# Substitutions in a minibinder for a cellobiose-specific IIA component

Our target is the cellobiose-specific IIA component of the PTS system from Bacillota.

Here is its sequence: MENEIFEIISHGGNARAYAFEAVKKAQEGNIKEAEELLVKAQEELDIAHNTQTKLIQAEINGENLQMNLLMVHAQDHLMTAISEKNLIEQIVNLCKKLEEKK

And here is the starting minibinder: SELEKIKAERKELRHIAEQIIANSERKIAALKNDAVEVAIRLDPEKAERIPTPEEEAELKENREDIPFFIEEHKDELAHLQENRKILLRIEAL

Predicted complex (target, then binder):
């Protein structure tokens, strides 16, 4: 269970790193690279989400009922990473619109 | 106009960014409060009752791991604040 909690945080962190690089690339006008980085960010979020889903399902089925404070914070970390990626995706879209008007 | 639509979208995204930042700040505060509560429960002079061996093991695990979670959220907050700066630059254009 603790390994899965840290897996959620690790992949959420990877997603944040990809998204952060994507917005920097978009700001430089490198929209295609920014969009490729957002795909990588989404892939990391999918992995973290699948791990979270497995832990939740295990708790519901009475397996590994060691629901603790750290699991709650890992879920919060993942939700924030998802919100950040969605925000950055919209920023990249704005940068793309501005680039097309140049 | 298309420019007015872009300006409206930037304003909406700035609002969303401020909400996400505020939520991140609240989660950091919650983690710090949890760290305080864990310390109180492990202190025999302050605890309301003696934890069971299982409770004590969990409390010690939390004491060890909460600082790591705080640092992860602080790093995330720094990224969110940088995103906000980017939105502010776009609005100035």
């Amino acid at each position: 269970m603790e390994n899965e909690i840290f897996e959620i945080i690790s992949h959420g962190g990877n997603a944040r790193a990809y998204a952060f690089e994507a917005v920097k690339k978009a700001q430089e006008g490198n929209i295609k690279e920014a969009e490729e980085l957002l795909v990588k960010a989404q892939e990391e979020l999918d992995i973290a989400h699948n791990t979270q889903t497995k832990l939740i399902q295990a708790e519901i089925n009475g397996e590994n009922l060691q629901m603790n404070l750290l699991m709650v914070h890992a879920q919060d970390h993942l939700m924030t990473a998802i919100s950040e990626k969605n925000l950055i995706e919209q920023i990249v879209n704005l940068c793309k619109k501005l680039e097309e008007k140049k | 106009s298309e420019l007015e639509k872009i300006k409206a979208e930037r304003k909406e995204l700035r609002h969303i960014a401020e909400q996400i930042i505020a939520n991140s700040e609240r989660k950091i505060a919650a983690l710090k409060n949890d760290a305080v509560e864990v310390a109180i429960r492990l202190d025999p002079e302050k605890a309301e009752r003696i934890p069971t061996p299982e409770e004590e093991a969990e409390l010690k695990e939390n004491r060890e791991d909460i600082p790591f979670f705080i640092e992860e959220h602080k790093d995330e907050l720094a990224h969110l604040q940088e995103n906000r700066k980017i939105l502010l630059r776009i609005e100035a254009l």

Every structure and outcome here is a computed prediction, with no experimental measurement behind it.

## Aspartate 75 to glutamate

We begin on the binder's second helix, changing aspartate 75, which just grazes the target's Arg16, to glutamate. The substitution is predicted to be neutral. Glu75 keeps the charge but finds no lasting partner, and the starting sequence remains the template, the best design so far.

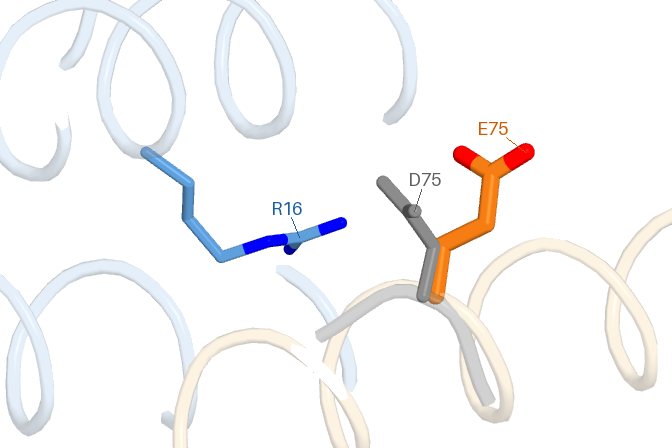
Aspartate 75 to glutamate near target Arg16, with the old side chain gray, the new one orange and target residues blue. Here and below, any dashes link polar atoms that lie close in one sampled model; some don't hold up in repeat predictions, and the text doesn't count them.

## Leucine 80 to phenylalanine

Further along that helix, we change leucine 80, which rests against target Glu84, to phenylalanine. Computed binding goes up sharply, and this design becomes the template. Phe80 reaches the target's Thr80 and Leu87 as well as Glu84. The broad ring probably fills space that leucine leaves open, although contacts also shift elsewhere.

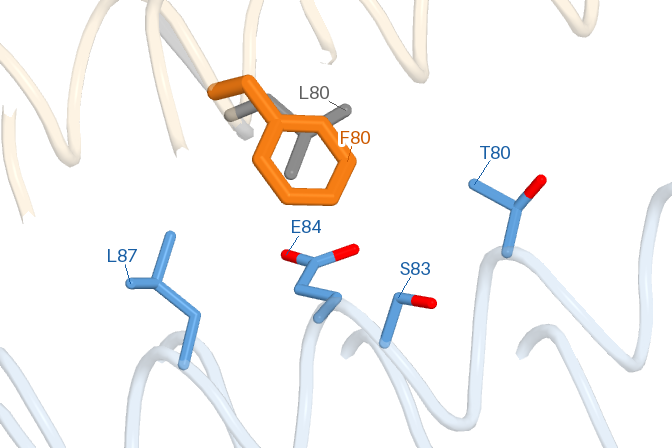
Leucine 80 to phenylalanine, with target Thr80, Ser83, Glu84 and Leu87.

## Asparagine 83 to leucine

A turn away, the binder's asparagine 83 touches target Ile88 and Ile91. Changing it to leucine is predicted to be beneficial, so we carry it forward. Leu83 keeps both contacts and adds the target's Phe20, Val23 and Leu87. These neighbors are all hydrophobic, and presumably suit a hydrocarbon better than an amide that needs hydrogen bonds.

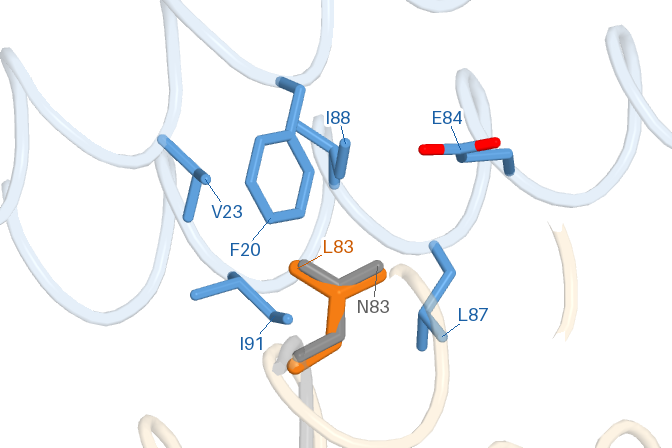
Asparagine 83 to leucine among target Phe20, Val23, Leu87, Ile88 and Ile91.

## Aspartate 75 to glutamine

In this template, aspartate 75 forms a salt bridge with target Arg16. When we change it to glutamine, computed binding goes down. Gln75 makes no stable contact, and binder His79 also lets go of Arg16. Binder Glu76 pairs with the arginine instead, apparently without making up the loss. We keep Asp75.

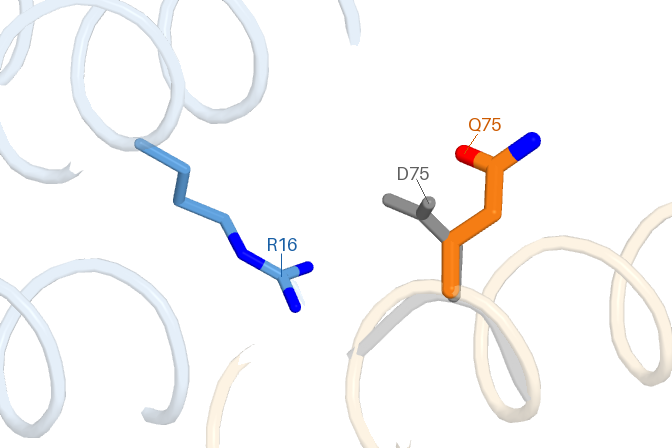
Aspartate 75 to glutamine beside target Arg16.

## Arginine 10 to tryptophan

On the binder's first helix, we change arginine 10, which lies against target Leu94, to tryptophan. This is predicted to be severely damaging. Yet Trp10 keeps Leu94 and adds the target's Cys95 and Leu98. Far away, binder Phe69, Glu72 and Glu76 each lose a contact, so the bulky ring may shift how the whole binder sits. Arg10 stays.

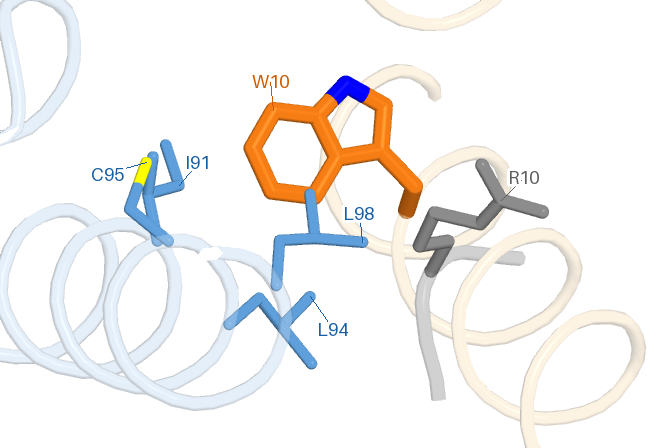
Arginine 10 to tryptophan, with target Ile91, Leu94, Cys95 and Leu98.

## Leucine 83 to lysine

Now we change the binder's leucine 83, surrounded by target Phe20, Val23, Leu87, Ile88 and Ile91, to lysine. Computed binding goes down steeply, and we retain leucine. The binder can no longer be placed reliably, so we have no new contacts to inspect. The likely problem is the cost of burying a charge among nonpolar side chains.

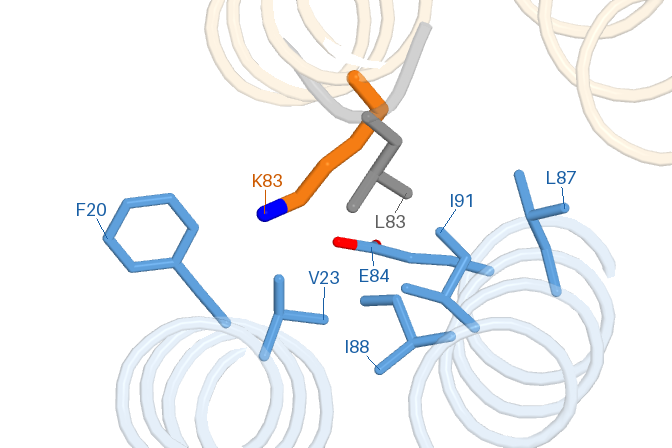
Leucine 83 to lysine, with target Phe20, Val23, Leu87, Ile88 and Ile91.

## Lysine 27 to tyrosine and phenylalanine 69 to glutamine

This design alters both binder helices, taking lysine 27 to tyrosine and phenylalanine 69 to glutamine. Lys27 forms a salt bridge with target Asp76, while Phe69 covers target Leu69, Leu70 and His73. The pair is predicted to be strongly deleterious, and we drop it. Tyr27 has no consistent partner, Gln69 only brushes target His73, and binder Asn62 and Ile66 leave target Leu69. Lost charge pairing, lost hydrophobic packing or both could be responsible.

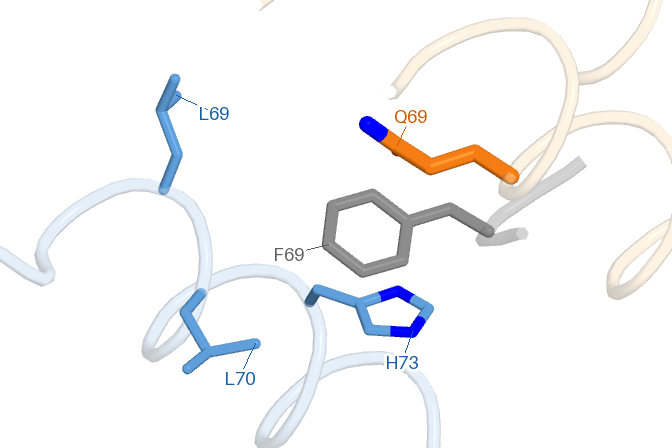
Phenylalanine 69 to glutamine, with target Leu69, Leu70 and His73.

## Glutamate 76 to glutamine and histidine 79 to glutamate

On the binder's second helix, we take glutamate 76 to glutamine and histidine 79 to glutamate. Glu76 touches target Thr80; His79 meets target Phe20 and hydrogen-bonds to Arg16 and Glu84. Computed binding goes down, so the template stands.

Gln76 keeps Thr80, touches Arg16 and hydrogen-bonds to the backbone of target His77. Glu79 forms a salt bridge with Arg16 but sits near the negative Glu84, while binder Glu72 gains a bridge to Arg16 and Asp75 loses its own. This rearranged polar network may be less favorable, though we cannot single out either substitution.

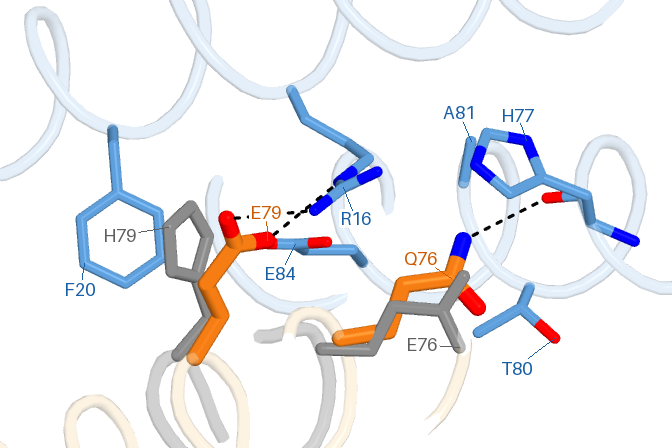
Glutamate 76 to glutamine and histidine 79 to glutamate, with target Arg16, Phe20, His77, Thr80 and Glu84.

## Isoleucine 20 to glutamate and aspartate 34 to tyrosine

Next come isoleucine 20 to glutamate and aspartate 34 to tyrosine, on the binder's first helix. Neither old residue holds a steady target contact in the template. The combination is predicted to be advantageous, and we adopt both. Tyr34 lies against target Leu69, Glu20 skims target Ser83, and binder Ile16 now reaches target Leu87. A ring covering a leucine is a plausible source of the gain, but neither substitution is tested alone.

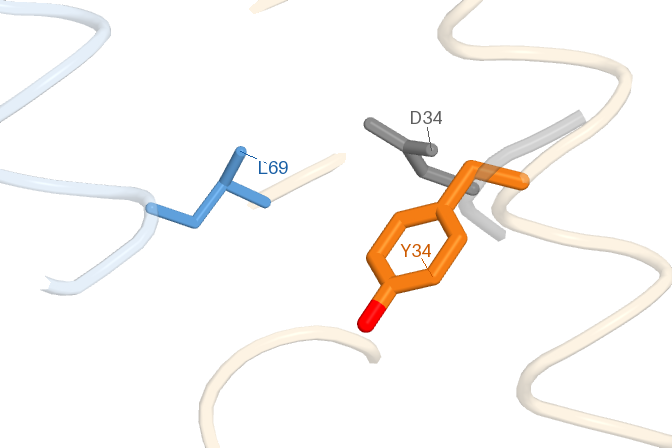
Aspartate 34 to tyrosine beside target Leu69.

## Glutamate 82 to histidine

Glutamate 82, on the binder's second helix, leans on target Phe20 and forms a salt bridge with target Lys24. Changing it to histidine is predicted to be tolerated. His82 keeps only Phe20, which binder Leu83 now loses. The salt bridge seems to contribute little, but without a gain we keep the template.

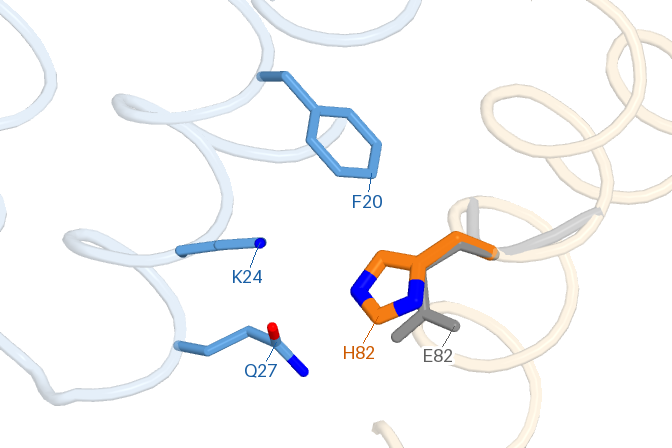
Glutamate 82 to histidine, with target Phe20, Lys24 and Gln27.

## Leucine 87 to tryptophan

Toward that helix's end, we change the binder's leucine 87, which contacts target Ile91, to tryptophan. The substitution is predicted to be deleterious, so leucine stays. Trp87 meets target Leu94 instead, while binder Leu13 loses Ile91 and binder Ile90 loses target Leu98. The ring is probably too large for this closely packed spot.

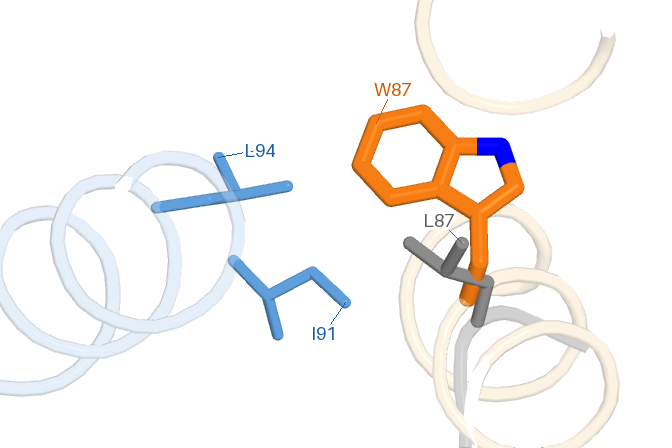
Leucine 87 to tryptophan near target Ile91 and Leu94.

## Glutamate 9 to glutamine and lysine 27 to histidine

On the binder's first helix, we take glutamate 9 to glutamine and lysine 27 to histidine. They form salt bridges with target Lys97 and Asp76 respectively, and Lys27 also hydrogen-bonds to target Thr80. Computed binding hardly moves, and we adopt neither. Gln9 rests on target Leu94, His27 scarcely reaches Asp76, and binder Glu20 gains a hydrogen bond to target Ser83. Either those bridges matter little or the new contacts compensate.

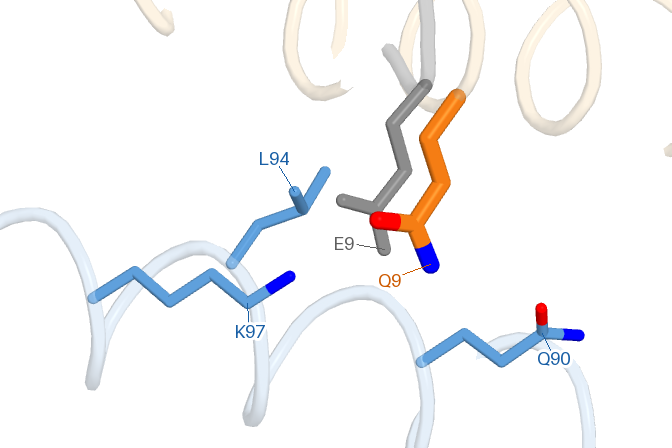
Glutamate 9 to glutamine, with target Gln90, Leu94 and Lys97.

## Isoleucine 66 to valine

Isoleucine 66, on the binder's second helix, sits against target Leu69. Shortening it to valine is predicted to be neutral, leaving the template unchanged. Val66 makes only a glancing contact, perhaps affordable because binder Tyr34, Asn62 and Phe69 also cover that leucine.

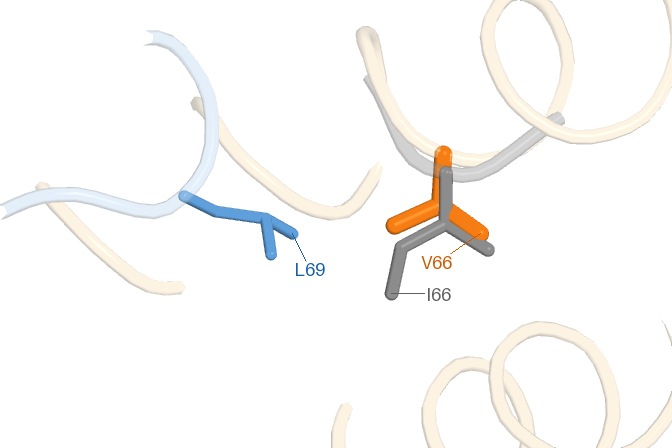
Isoleucine 66 to valine beside target Leu69.

## Histidine 79 to glutamate

Now we try histidine 79 to glutamate alone, where the binder meets target Arg16, Phe20 and Glu84. Computed binding stays about level, and we keep histidine. Glu79 retains the Phe20 and Glu84 contacts and takes over the Arg16 salt bridge from binder Asp75, so gains and losses may cancel. This hints that the earlier pair's penalty involves Gln76, although the template has since changed.

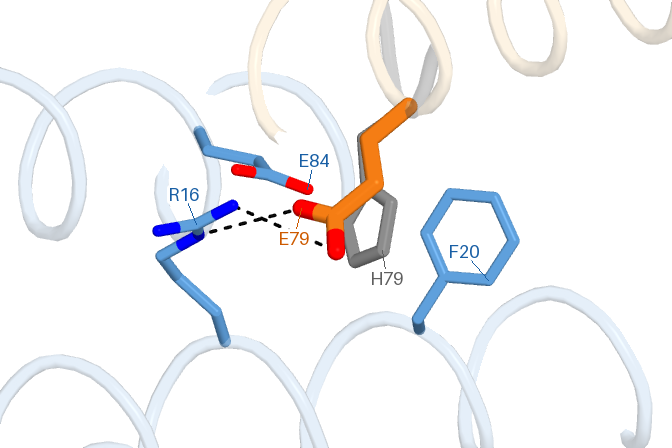
Histidine 79 to glutamate, with target Arg16, Phe20 and Glu84.

## Glutamate 82 to aspartate

We return to the binder's glutamate 82, touching target Phe20 and Lys24, and shorten it to aspartate. This is predicted to be tolerated, and the template stands. Like histidine, Asp82 keeps Phe20 and loses the salt bridge, again suggesting that the bridge is dispensable.

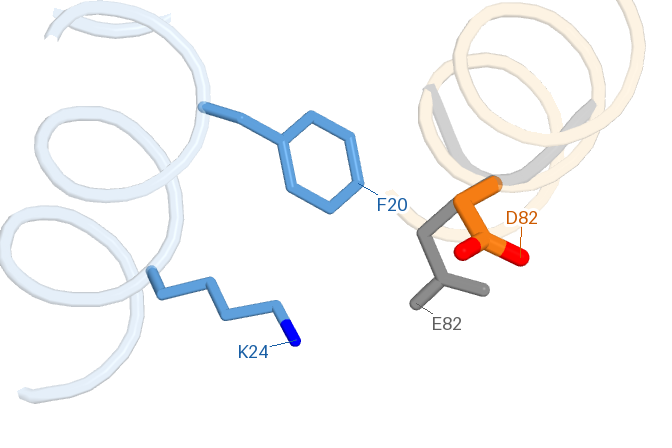
Glutamate 82 to aspartate near target Phe20 and Lys24.

## Glutamate 61 to arginine

Glutamate 61, on the binder's second helix, lies near another negative charge, target Glu2. What happens when we change it to arginine? Computed binding is essentially unchanged, so Glu61 stays. Arg61 settles on no target residue, and the original repulsion is probably weak, perhaps screened by water.

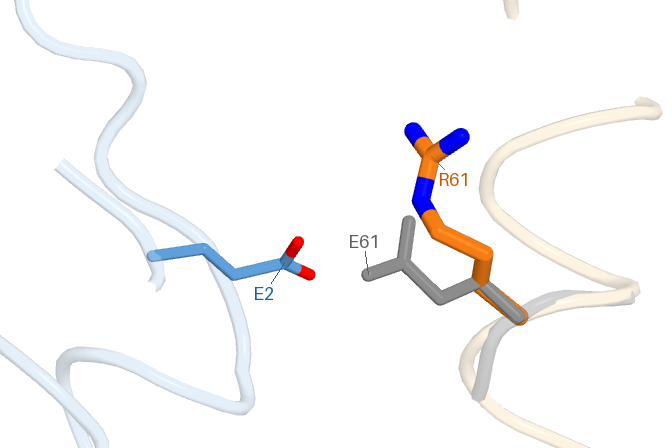
Glutamate 61 to arginine near target Glu2.

## Glutamate 9 to arginine and glutamate 72 to lysine

Here we reverse a charge on each binder helix, taking glutamate 9 to arginine and glutamate 72 to lysine. Glu9 pairs with target Lys97, and Glu72 hydrogen-bonds to target His73. Together they are predicted to be neutral, and neither is kept. Arg9 hydrogen-bonds to target Gln90, Lys72 touches target His77, and nearby packing shifts. These flexible side chains may simply exchange partners for others of similar value.

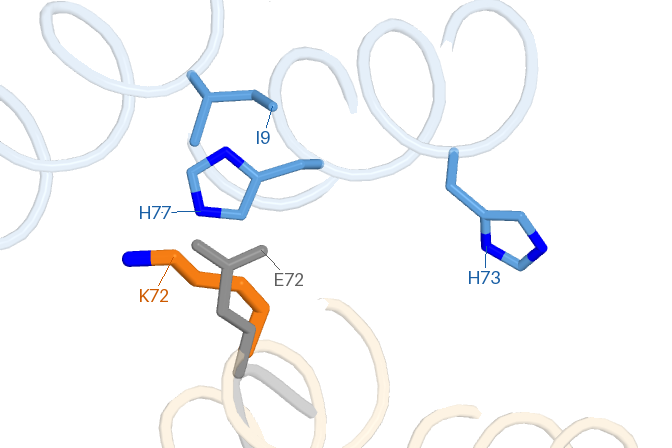
Glutamate 72 to lysine, with target Ile9, His73 and His77.

## Glu20, Tyr34, Phe80 and Leu83 together

The best design combines isoleucine 20 to glutamate, aspartate 34 to tyrosine, leucine 80 to phenylalanine and asparagine 83 to leucine. Its computed binding is far better than the start's, and its interface is confidently predicted.

Here is its sequence: SELEKIKAERKELRHIAEQEIANSERKIAALKNYAVEVAIRLDPEKAERIPTPEEEAELKENREDIPFFIEEHKDELAHFQELRKILLRIEAL

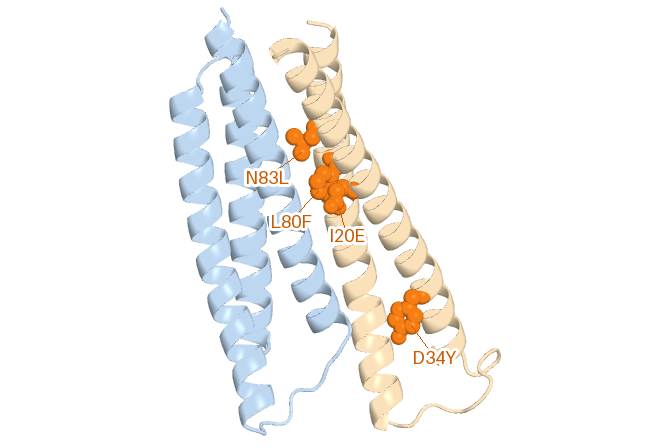
The whole final complex, with the target pale blue, the binder pale orange and side chains that differ from the start as orange spheres.

So what does this target want? The predictions most clearly favor phenylalanine at binder position 80, spanning target Thr80, Glu84 and Leu87, and leucine at 83, in the hydrophobic patch around target Val23 and Ile88. Binder Leu13 and Leu87 extend that packing over target Ile91. With less certainty, because the evidence comes from pairs, they favor aromatic residues at binder positions 34 and 69 against target Leu69, with Glu20 accompanying Tyr34. They also favor keeping binder Asp75 beside target Arg16, while positions 9, 61, 66, 72 and 82 accept the substitutions tried.

The predictions argue against lysine at binder position 83, tryptophan at 10 or 87, and glutamine at 75. Here they reward nonpolar side chains that fit the available space more than added bulk or reversed surface charges.